Engineer: A proline on a target helix lies against both chains of our antibody Fv. The target is the rhodanese domain of human TBC domain-containing protein kinase-like protein.

Target sequence: SKPKLLVVDIRNSEDFIRGHISGSINIPFSAAFTAEGELTQGPYTAMLQNFKGKVIVIVGHVAKHTAEFAAHLVKMKYPRICILDGGINKIKPTGLLTIP

Starting Fv: VH: QVQLVQSGAEVKKPGASVKVSCKAFGYTNFNYIIHWVRQAPGQGLEWVGWIFFQYDVTNYAQKFQGRVTMTRDTSISTAYMELSRLRSDDTAVYYCARLGDLNTPQTYFDYWGQGTMVTVSS VL: DIQMTQSPSSVSASVGDRVTIACRASQSISQFLNWYQQRPGKAPQLLIYAASTLQSGVPSRFSGSGSGTDFTLTINSLQPEDFATYYCQQSYFFPLTFGGGTKLEIK

A model of the two together, with the target as the first chain:
């Protein structure tokens, strides 16, 4: 069986390295978007194309950034986008974060 | 600090394959991207593709799609680029280079390997 | 693909001279432009990224400017170690592409 759900963590790489949801990938918001909020053509955008068949769950510290990331994925025709309610801080005390 | 060390020069015949290695030093994790860039003798630089070490995800220039494979071995912190069905115009120095900052949309290469000369001669 | 055109293809100059190298993109690349120095037989070394940001350890005599399609690398007081080939590289759109290079030679 292949995973149907992918967690995309949009925090910076340093925060991701310190602890993240097991099995998640890191696509920093600052690397994916211009200051104007437009999606750039970079390695992360190219990597996302590999995951269009999954339910994508976006996590981060900043609700505005997770909403903007989600909106851009919808524009790119990603069919199943979710945002983790309350962001990654709600998960830290549960022990579900992993140190790689 | 960060250092990339490549395998030695290779001489190949047309139709053969070559696999160049790039060992990364100075990392405590696998969250980095290795790009491959080649340079034919007396000529400029040409981007081949990248591998995201952490995720084993690759992206290749269309020109090389179907002939290039990039892999990695996390146990020895080494990336590989294999180019198949070699022809004389594949003669070049092949460089690995790392993406400098994962948190910006800018793709620039702040550390480079020393290069690996691949000569394809009939 | 975005074509990057450098000019001149070569330049002869003396130690102490100011040298300017131009790079033009076939379409707007905003500030997604990097400059590299390559000495003979060596790998390229990063000088400038994001059009104008100097890489750590690079002497202040190097500067970059430009946005959109037209970019310039300036070396204000040429030193003996600066005789090398210089490449611009765009990072706006894949495939990443480089200019053809500018060879800086001692006069």
């Amino acid at each position: 069986s292949k995973p149907k759900l992918l967690v995309v963590d949009i925090r910076n790489s340093e925060d991701f390295i310190r602890g993240h949801i097991s099995g998640s990938i890191n696509i920093p918001f600052s690397a994916a978007f211009t200051a104007e909020g437009e999606l750039t053509q970079g390695p992360y955008t190219a990597m996302l194309q590999n995951f269009k068949g999954k339910v994508i769950v976006i996590v981060g510290h900043v609700a505005k950034h997770t909403a903007e990331f989600a909106a851009h994925l919808v524009k790119m025709k990603y069919p199943r986008i979710c945002i983790l309610d309350g962001g990654i801080n709600k998960i830290k005390p549960t022990g579900l974060l992993t140190i790689p | 600090q960060v250092q990339l060390v490549q395998s030695g020069a290779e001489v190949k015949k047309p139709g053969a394959s070559v696999k160049v290695s790039c060992k990364a030093f100075g990392y405590t994790n696998f969250n980095y991207i290795i790009h491959w860039v080649r340079q034919a003798p007396g000529q400029g630089l040409e981007w081949v593709g990248w591998i995201f070490f952490q995720y084993d995800v690759t992206n290749y220039a269309q020109k090389f799609q179907g002939r290039v494979t990039m892999t990695r071995d996390t146990s020895i912190s080494t990336a590989y680029m294999e180019l198949s069905r070699l022809r004389s115009d594949d003669t070049a120095v092949y460089y690995c280079a790392r993406l400098g900052d994962l948190n910006t949309p800018q793709t620039y290469f702040d550390y480079w390997g020393q290069g690996t000369m691949v000569t394809v001669s009939s | 693909d975005i074509q990057m055109t450098q000019s001149p293809s070569s330049v002869s100059a003396s130690v102490g001279d100011r040298v300017t190298i131009a790079c033009r993109a076939s379409q707007s690349i905003s500030q997604f432009l990097n400059w590299y120095q390559q000495r003979p037989g060596k790998a390229p070394q990063l000088l400038i990224y994001a059009a104008s940001t100097l890489q750590s350890g690079v002497p202040s005599r190097f500067s970059g400017s430009g946005s959109g399609t037209d970019f310039t690398l300036t070396i204000n007081s040429l030193q003996p170690e600066d005789f090398a080939t210089y490449y611009c590289q765009q990072s706006y759109f894949f495939p990443l592409t480089f200019g053809g290079g500018t060879k800086l030679e001692i006069k």

Analyst: Every structure and outcome here is a model's prediction, untested by experiment. Numbering is sequential along each chain. H: and L: mark the binder's heavy and light chains, and unprefixed residues are the target's. Each variant is made from the best design so far, the template, and compared with it.

Engineer: L:F94 in CDR-L3 rests on Q41, G42 and that proline, P43. What does L:F94→W do?

Analyst: Predicted affinity falls, so the start remains the template. Tryptophan keeps those contacts and hydrogen-bonds to the Q41 backbone, while H:N29 leaves I17. The contacts do not clearly explain the drop.

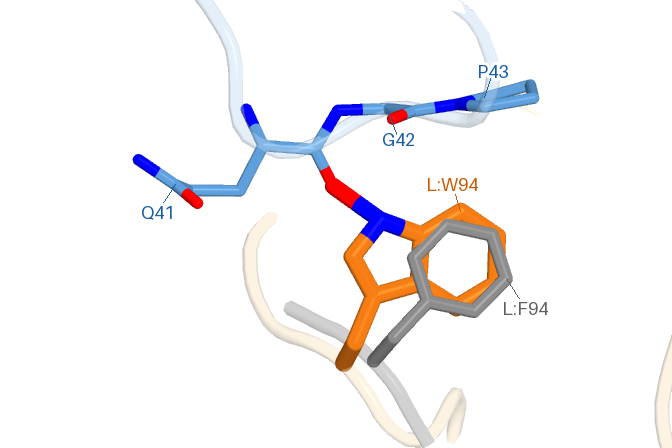
L:F94→W beside Q41, G42 and P43, with the old side chain gray, the new one orange and target residues blue. Dashes in these pictures mark polar contacts in a single prediction; the description keeps to bonds found in a majority of the models.

Engineer: Nearby, L:Y92 only grazes Q41. What about L:Y92→K?

Analyst: Predicted affinity rises, and this becomes the template. Lysine is just as peripheral, but the L:F94 backbone gains a hydrogen bond to Q41, so the loop may sit better.

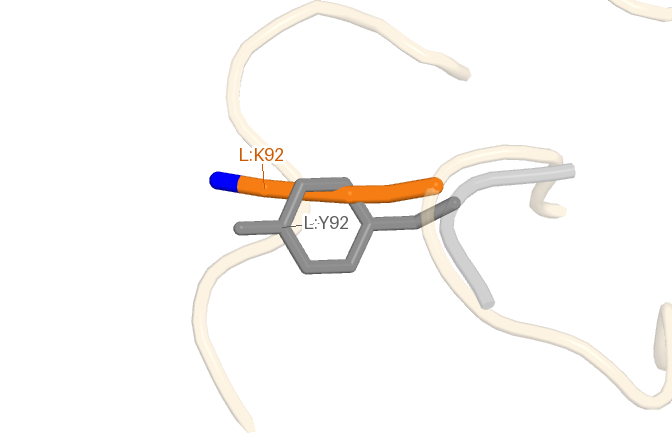
L:Y92→K, with no target residue near enough to draw.

Engineer: And H:L99→Q, where the CDR-H3 leucine brushes P43?

Analyst: Predicted affinity is about the same, and the template stays. Glutamine also hardly reaches P43. A new salt bridge from L:K92 to E36 may be offset by lost CDR-H3 packing on S13 and T40.

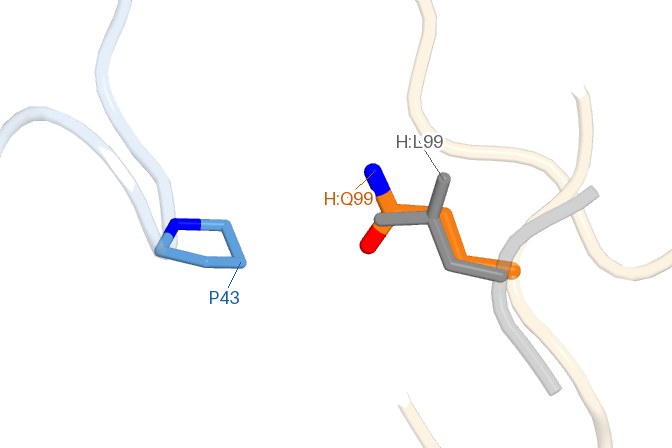
H:L99→Q beside P43.

Engineer: H:N31 in CDR-H1 touches I17, and H:F52 in CDR-H2 lies on Y44 and M47. How does H:N31→Q with H:F52→L fare?

Analyst: Predicted affinity is slightly lower, so neither is kept. Glutamine adds F16 and a hydrogen bond to N26, and leucine adds P43. CDR-H3 loses hydrogen bonds to Y44 and S13, which may outweigh those gains, but neither mutation can be singled out.

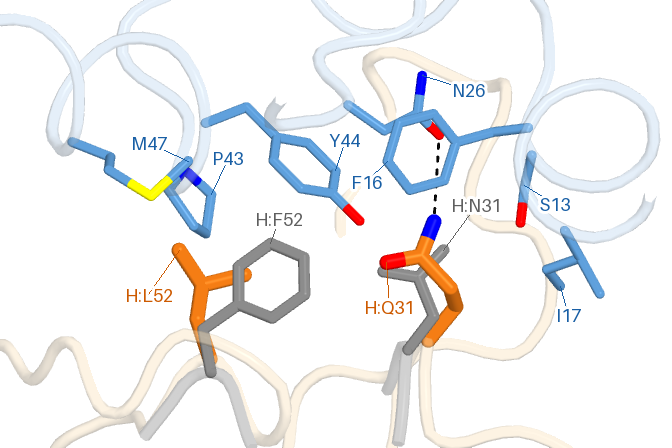
H:N31→Q and H:F52→L with F16, I17, N26, P43, Y44 and M47.

Engineer: H:N29 also leans on I17. What follows from H:N29→F?

Analyst: Lower predicted affinity. The ring finds no stable partner, H:F30 engages F16, I17 and P100, and H:N31 loses I17. The larger residue probably rearranges CDR-H1 unfavorably.

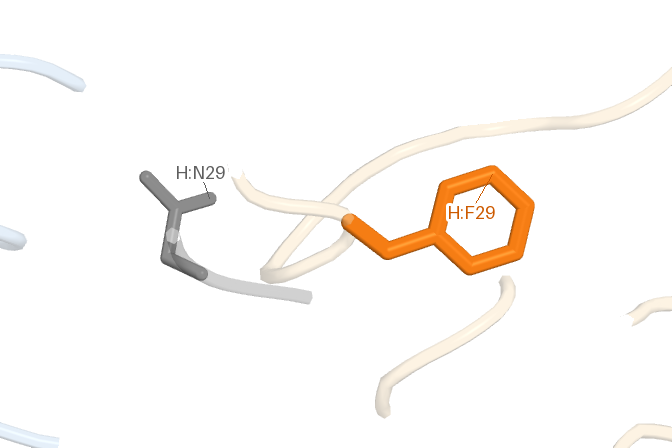
H:N29→F, with the old binder overlaid on the new pose.

Engineer: L:F94 now contacts Q41 and G42, with its backbone bonded to Q41. What about L:F94→L?

Analyst: Predicted affinity holds level, and phenylalanine stays. Leucine only skims Q41 and A46, but L:F93 settles against Q41, which may compensate.

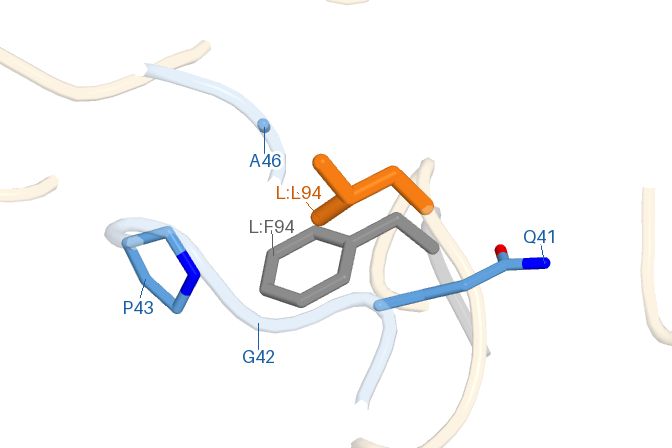
L:F94→L with Q41, G42, P43 and A46.

Engineer: H:Y55 in CDR-H2 lies against I25 and M47 and hydrogen-bonds to the N26 backbone. What does H:Y55→L do?

Analyst: Predicted affinity falls. Leucine touches I25 and F51 but gives up M47 and the hydrogen bond. Tyrosine likely suits this spot because its ring covers nonpolar side chains while its hydroxyl reaches the strand's backbone.

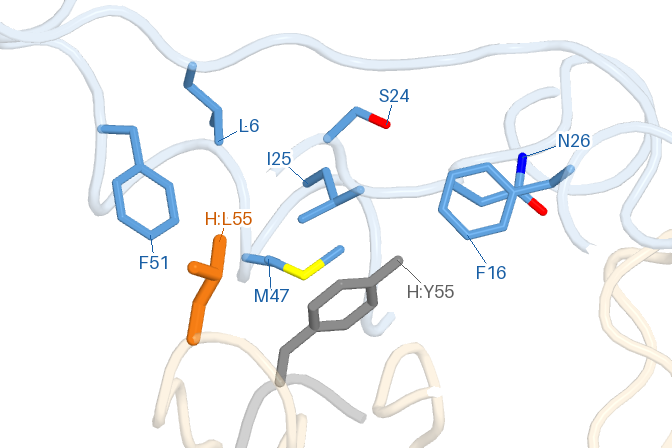
H:Y55→L among I25, N26, M47 and F51.

Engineer: H:L102 in CDR-H3 touches S13, and its backbone bonds to Y44. And with H:L102→N?

Analyst: There is little change in predicted affinity, so leucine remains. Asparagine makes only glancing contact with S13, P28, A31 and Y44, suggesting that leucine's packing contributes little.

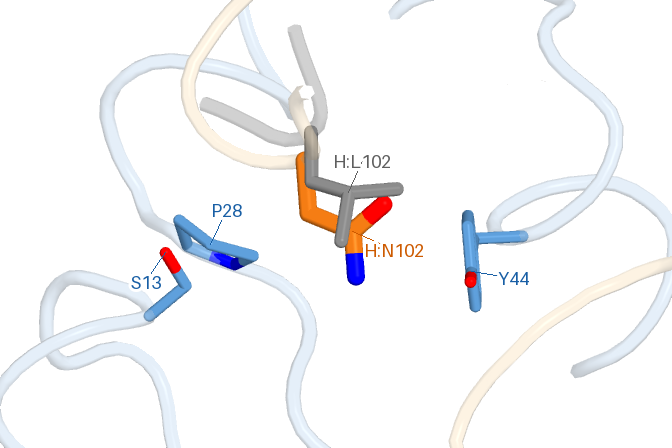
H:L102→N near S13, P28 and Y44.

Engineer: Suppose H:N29→F, at the I17 contact, comes with L:F93→K, whose phenylalanine grazes Q41?

Analyst: Predicted affinity is lower. H:F29 again has no lasting contact, lysine hardly reaches Q41, and H:N103 loses a hydrogen bond to S13. This resembles H:N29→F alone, leaving the lysine's effect unclear.

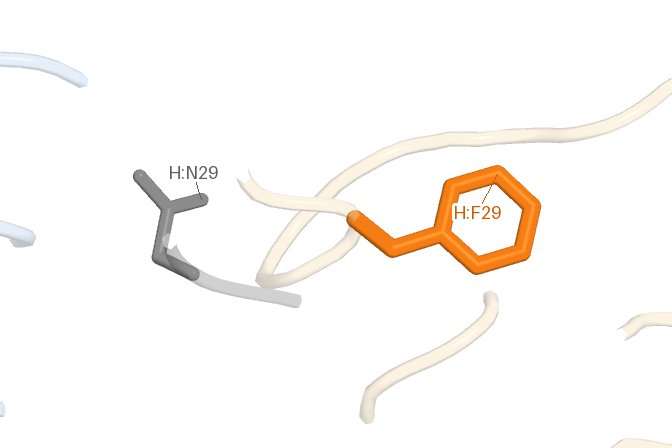
H:N29→F, with the old binder superimposed on this variant's pose.

Engineer: What about H:N31→Y with L:F94→W? The asparagine touches I17, and the phenylalanine Q41 and G42.

Analyst: Predicted affinity rises slightly, and both enter the template. Tyrosine covers F16 as well as I17, while tryptophan adds P43 and a bond to the Q41 backbone. Aromatic cover of the nonpolar F16 and I17 plausibly helps, since tryptophan alone is unfavorable in the starting design. But the template differs here, and tyrosine is never assessed alone.

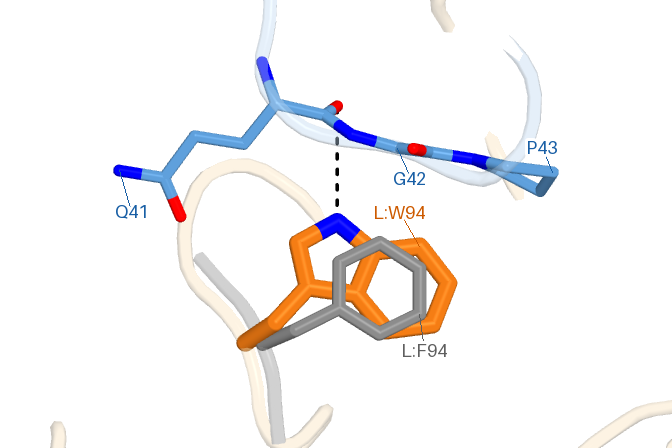
L:F94→W against Q41, G42 and P43.

Engineer: H:N103 in CDR-H3 touches N12 and hydrogen-bonds to S13, E14 and S30. What if H:N103→G accompanies H:Y31→N, which replaces the ring on F16 and I17?

Analyst: Predicted affinity falls sharply. Glycine keeps only the backbone bond to S30, and H:N31 makes no stable contact. Losing both the polar network and the aromatic cover is the likely cause, though their shares cannot be separated.

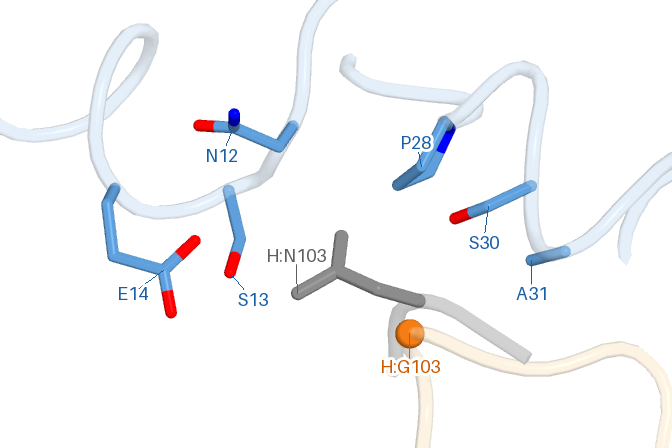
H:N103→G with N12, S13, E14 and S30.

Engineer: H:W50 in CDR-H2 sits on P43 and A46. How does H:W50→V fare?

Analyst: Predicted affinity is higher, making this the template. Valine has no persistent target contact, but H:F52 reaches P43, H:I33 shifts from P43 to Y44, and H:N59 meets A46. Removing bulk may let these neighbors fit the helix better.

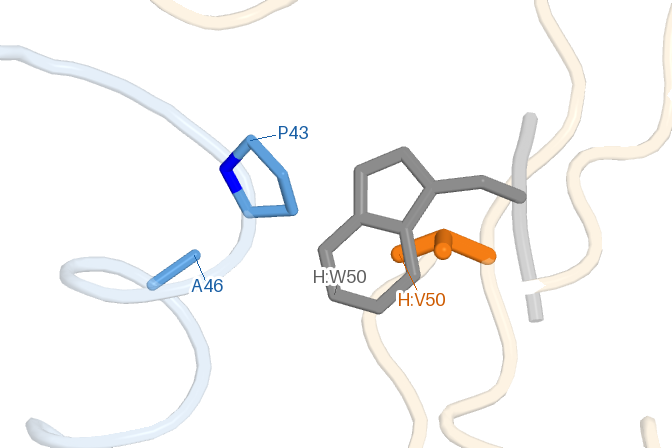
H:W50→V beside P43 and A46.

Engineer: Back at the leucine contacting S13 and Y44, what does H:L102→F do?

Analyst: Predicted affinity falls slightly. Phenylalanine makes the same contacts, while H:N59 loses A46, H:P105 loses T40 and L:W94 loses its backbone bond to Q41. The extra bulk may unsettle the wider interface.

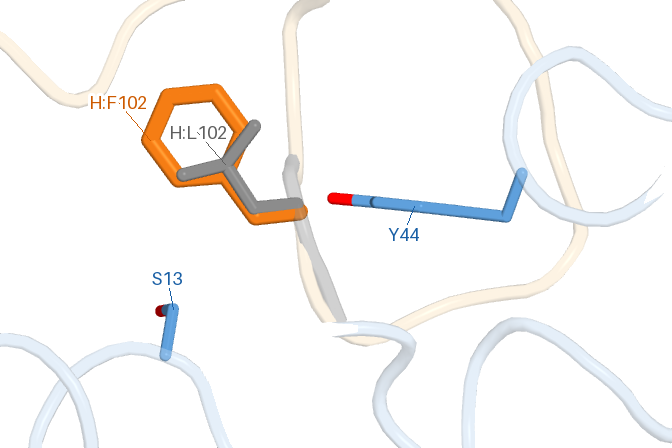
H:L102→F beside S13 and Y44.

Engineer: L:W94 now covers G42, P43 and A46, with its backbone bonded to Q41. And L:W94→G?

Analyst: Predicted affinity is lower. A backbone bond to Q41 remains, but the packing goes. Since leucine is tolerated in an earlier template, the cost may come from having no side chain at all, or from a looser loop.

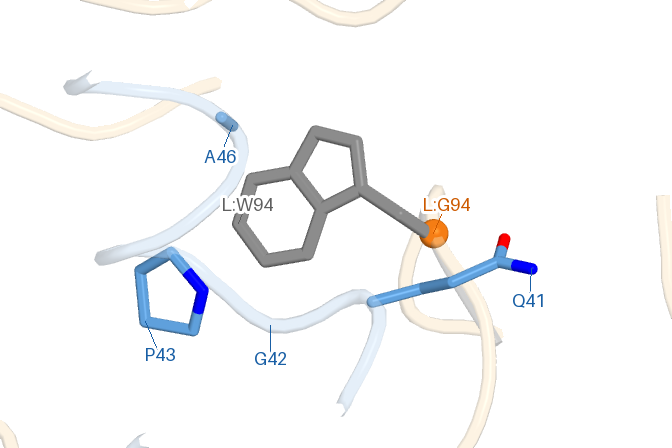
L:W94→G with Q41, G42, P43 and A46.

Engineer: H:I33 in CDR-H1 touches Y44, and H:N103 engages N12, S13, E14 and S30. What about H:I33→V with H:N103→D?

Analyst: Predicted affinity is essentially unchanged, and neither is adopted. Valine loses Y44. Aspartate drops the bond to the like-charged E14, but keeps N12, S13 and S30 and adds P28. Its similar shape probably preserves enough of the network.

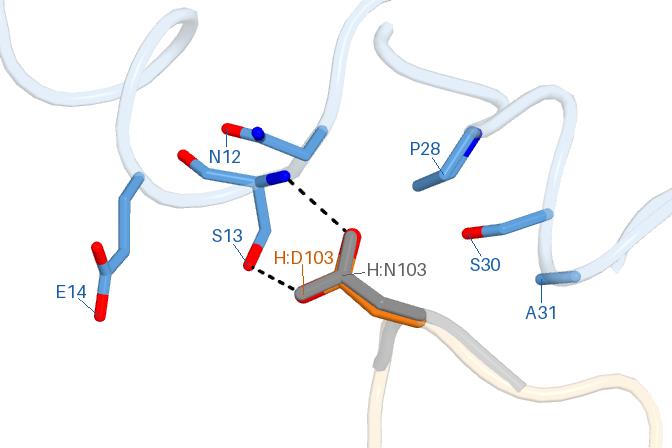
H:N103→D among N12, S13, E14, P28 and S30.

Engineer: H:F52 now spans P43, Y44 and M47. What happens with H:F52→M?

Analyst: Predicted affinity stays about level, and the template stands. Methionine touches the same residues, so a flexible nonpolar chain can apparently stand in for the ring.

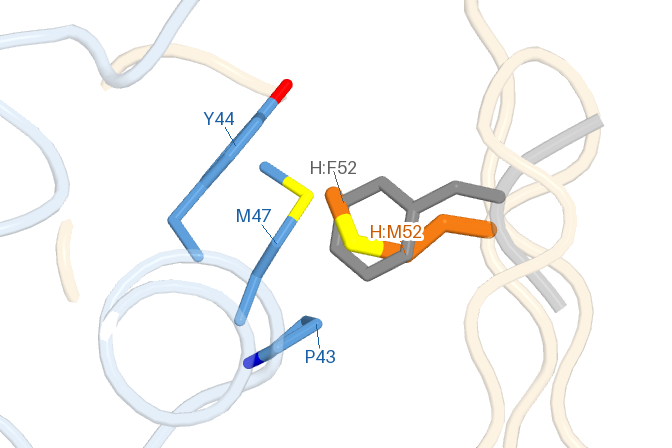
H:F52→M against P43, Y44 and M47.

Engineer: H:T58 in CDR-H2 skims N50, and L:K92 skims E38 and Q41. How about H:T58→S with L:K92→H?

Analyst: Predicted affinity hardly moves, so neither is kept. Serine still grazes N50 and histidine Q41. H:V57 gains contact with N50 and F51, to no evident net benefit. Both substitutions seem tolerated at the rim.

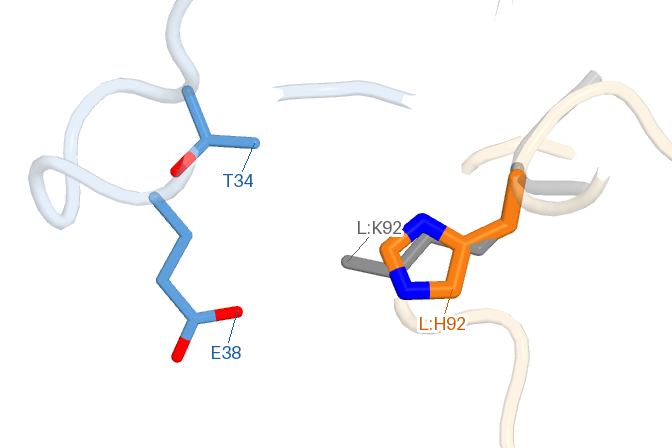
L:K92→H near T34 and E38.

Engineer: Which design comes out best, and what does this target want?

Analyst: The best carries L:Y92→K, H:N31→Y, L:F94→W and H:W50→V. Its predicted affinity is far higher than the start's, and its interface is modelled with confidence.

Its sequence: VH: QVQLVQSGAEVKKPGASVKVSCKAFGYTNFYYIIHWVRQAPGQGLEWVGVIFFQYDVTNYAQKFQGRVTMTRDTSISTAYMELSRLRSDDTAVYYCARLGDLNTPQTYFDYWGQGTMVTVSS VL: DIQMTQSPSSVSASVGDRVTIACRASQSISQFLNWYQQRPGKAPQLLIYAASTLQSGVPSRFSGSGSGTDFTLTINSLQPEDFATYYCQQSKFWPLTFGGGTKLEIK

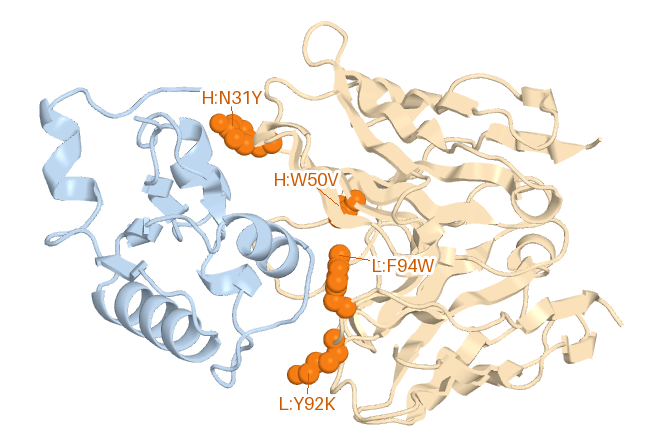
The final complex, with the target pale blue, the binder pale orange and side chains that differ from the start as orange spheres.

Analyst: The predictions favor tyrosine at H:55, joining nonpolar packing to a bond with the N26 backbone. Paired mutations also point to an aromatic at H:31 over F16 and I17, and a short polar side chain, asparagine or aspartate, at H:103 beside S13. Around the P43 helix, the predictions favor phenylalanine or methionine at H:52 and a sizeable hydrophobic residue at L:94, with valine rather than tryptophan at H:50. At the rim, lysine is preferred to tyrosine at L:92.

They argue against phenylalanine at H:29 and, mildly, at H:102, against leucine at H:55 and glycine at L:94, and against removing the H:31 ring and the H:103 side chain together.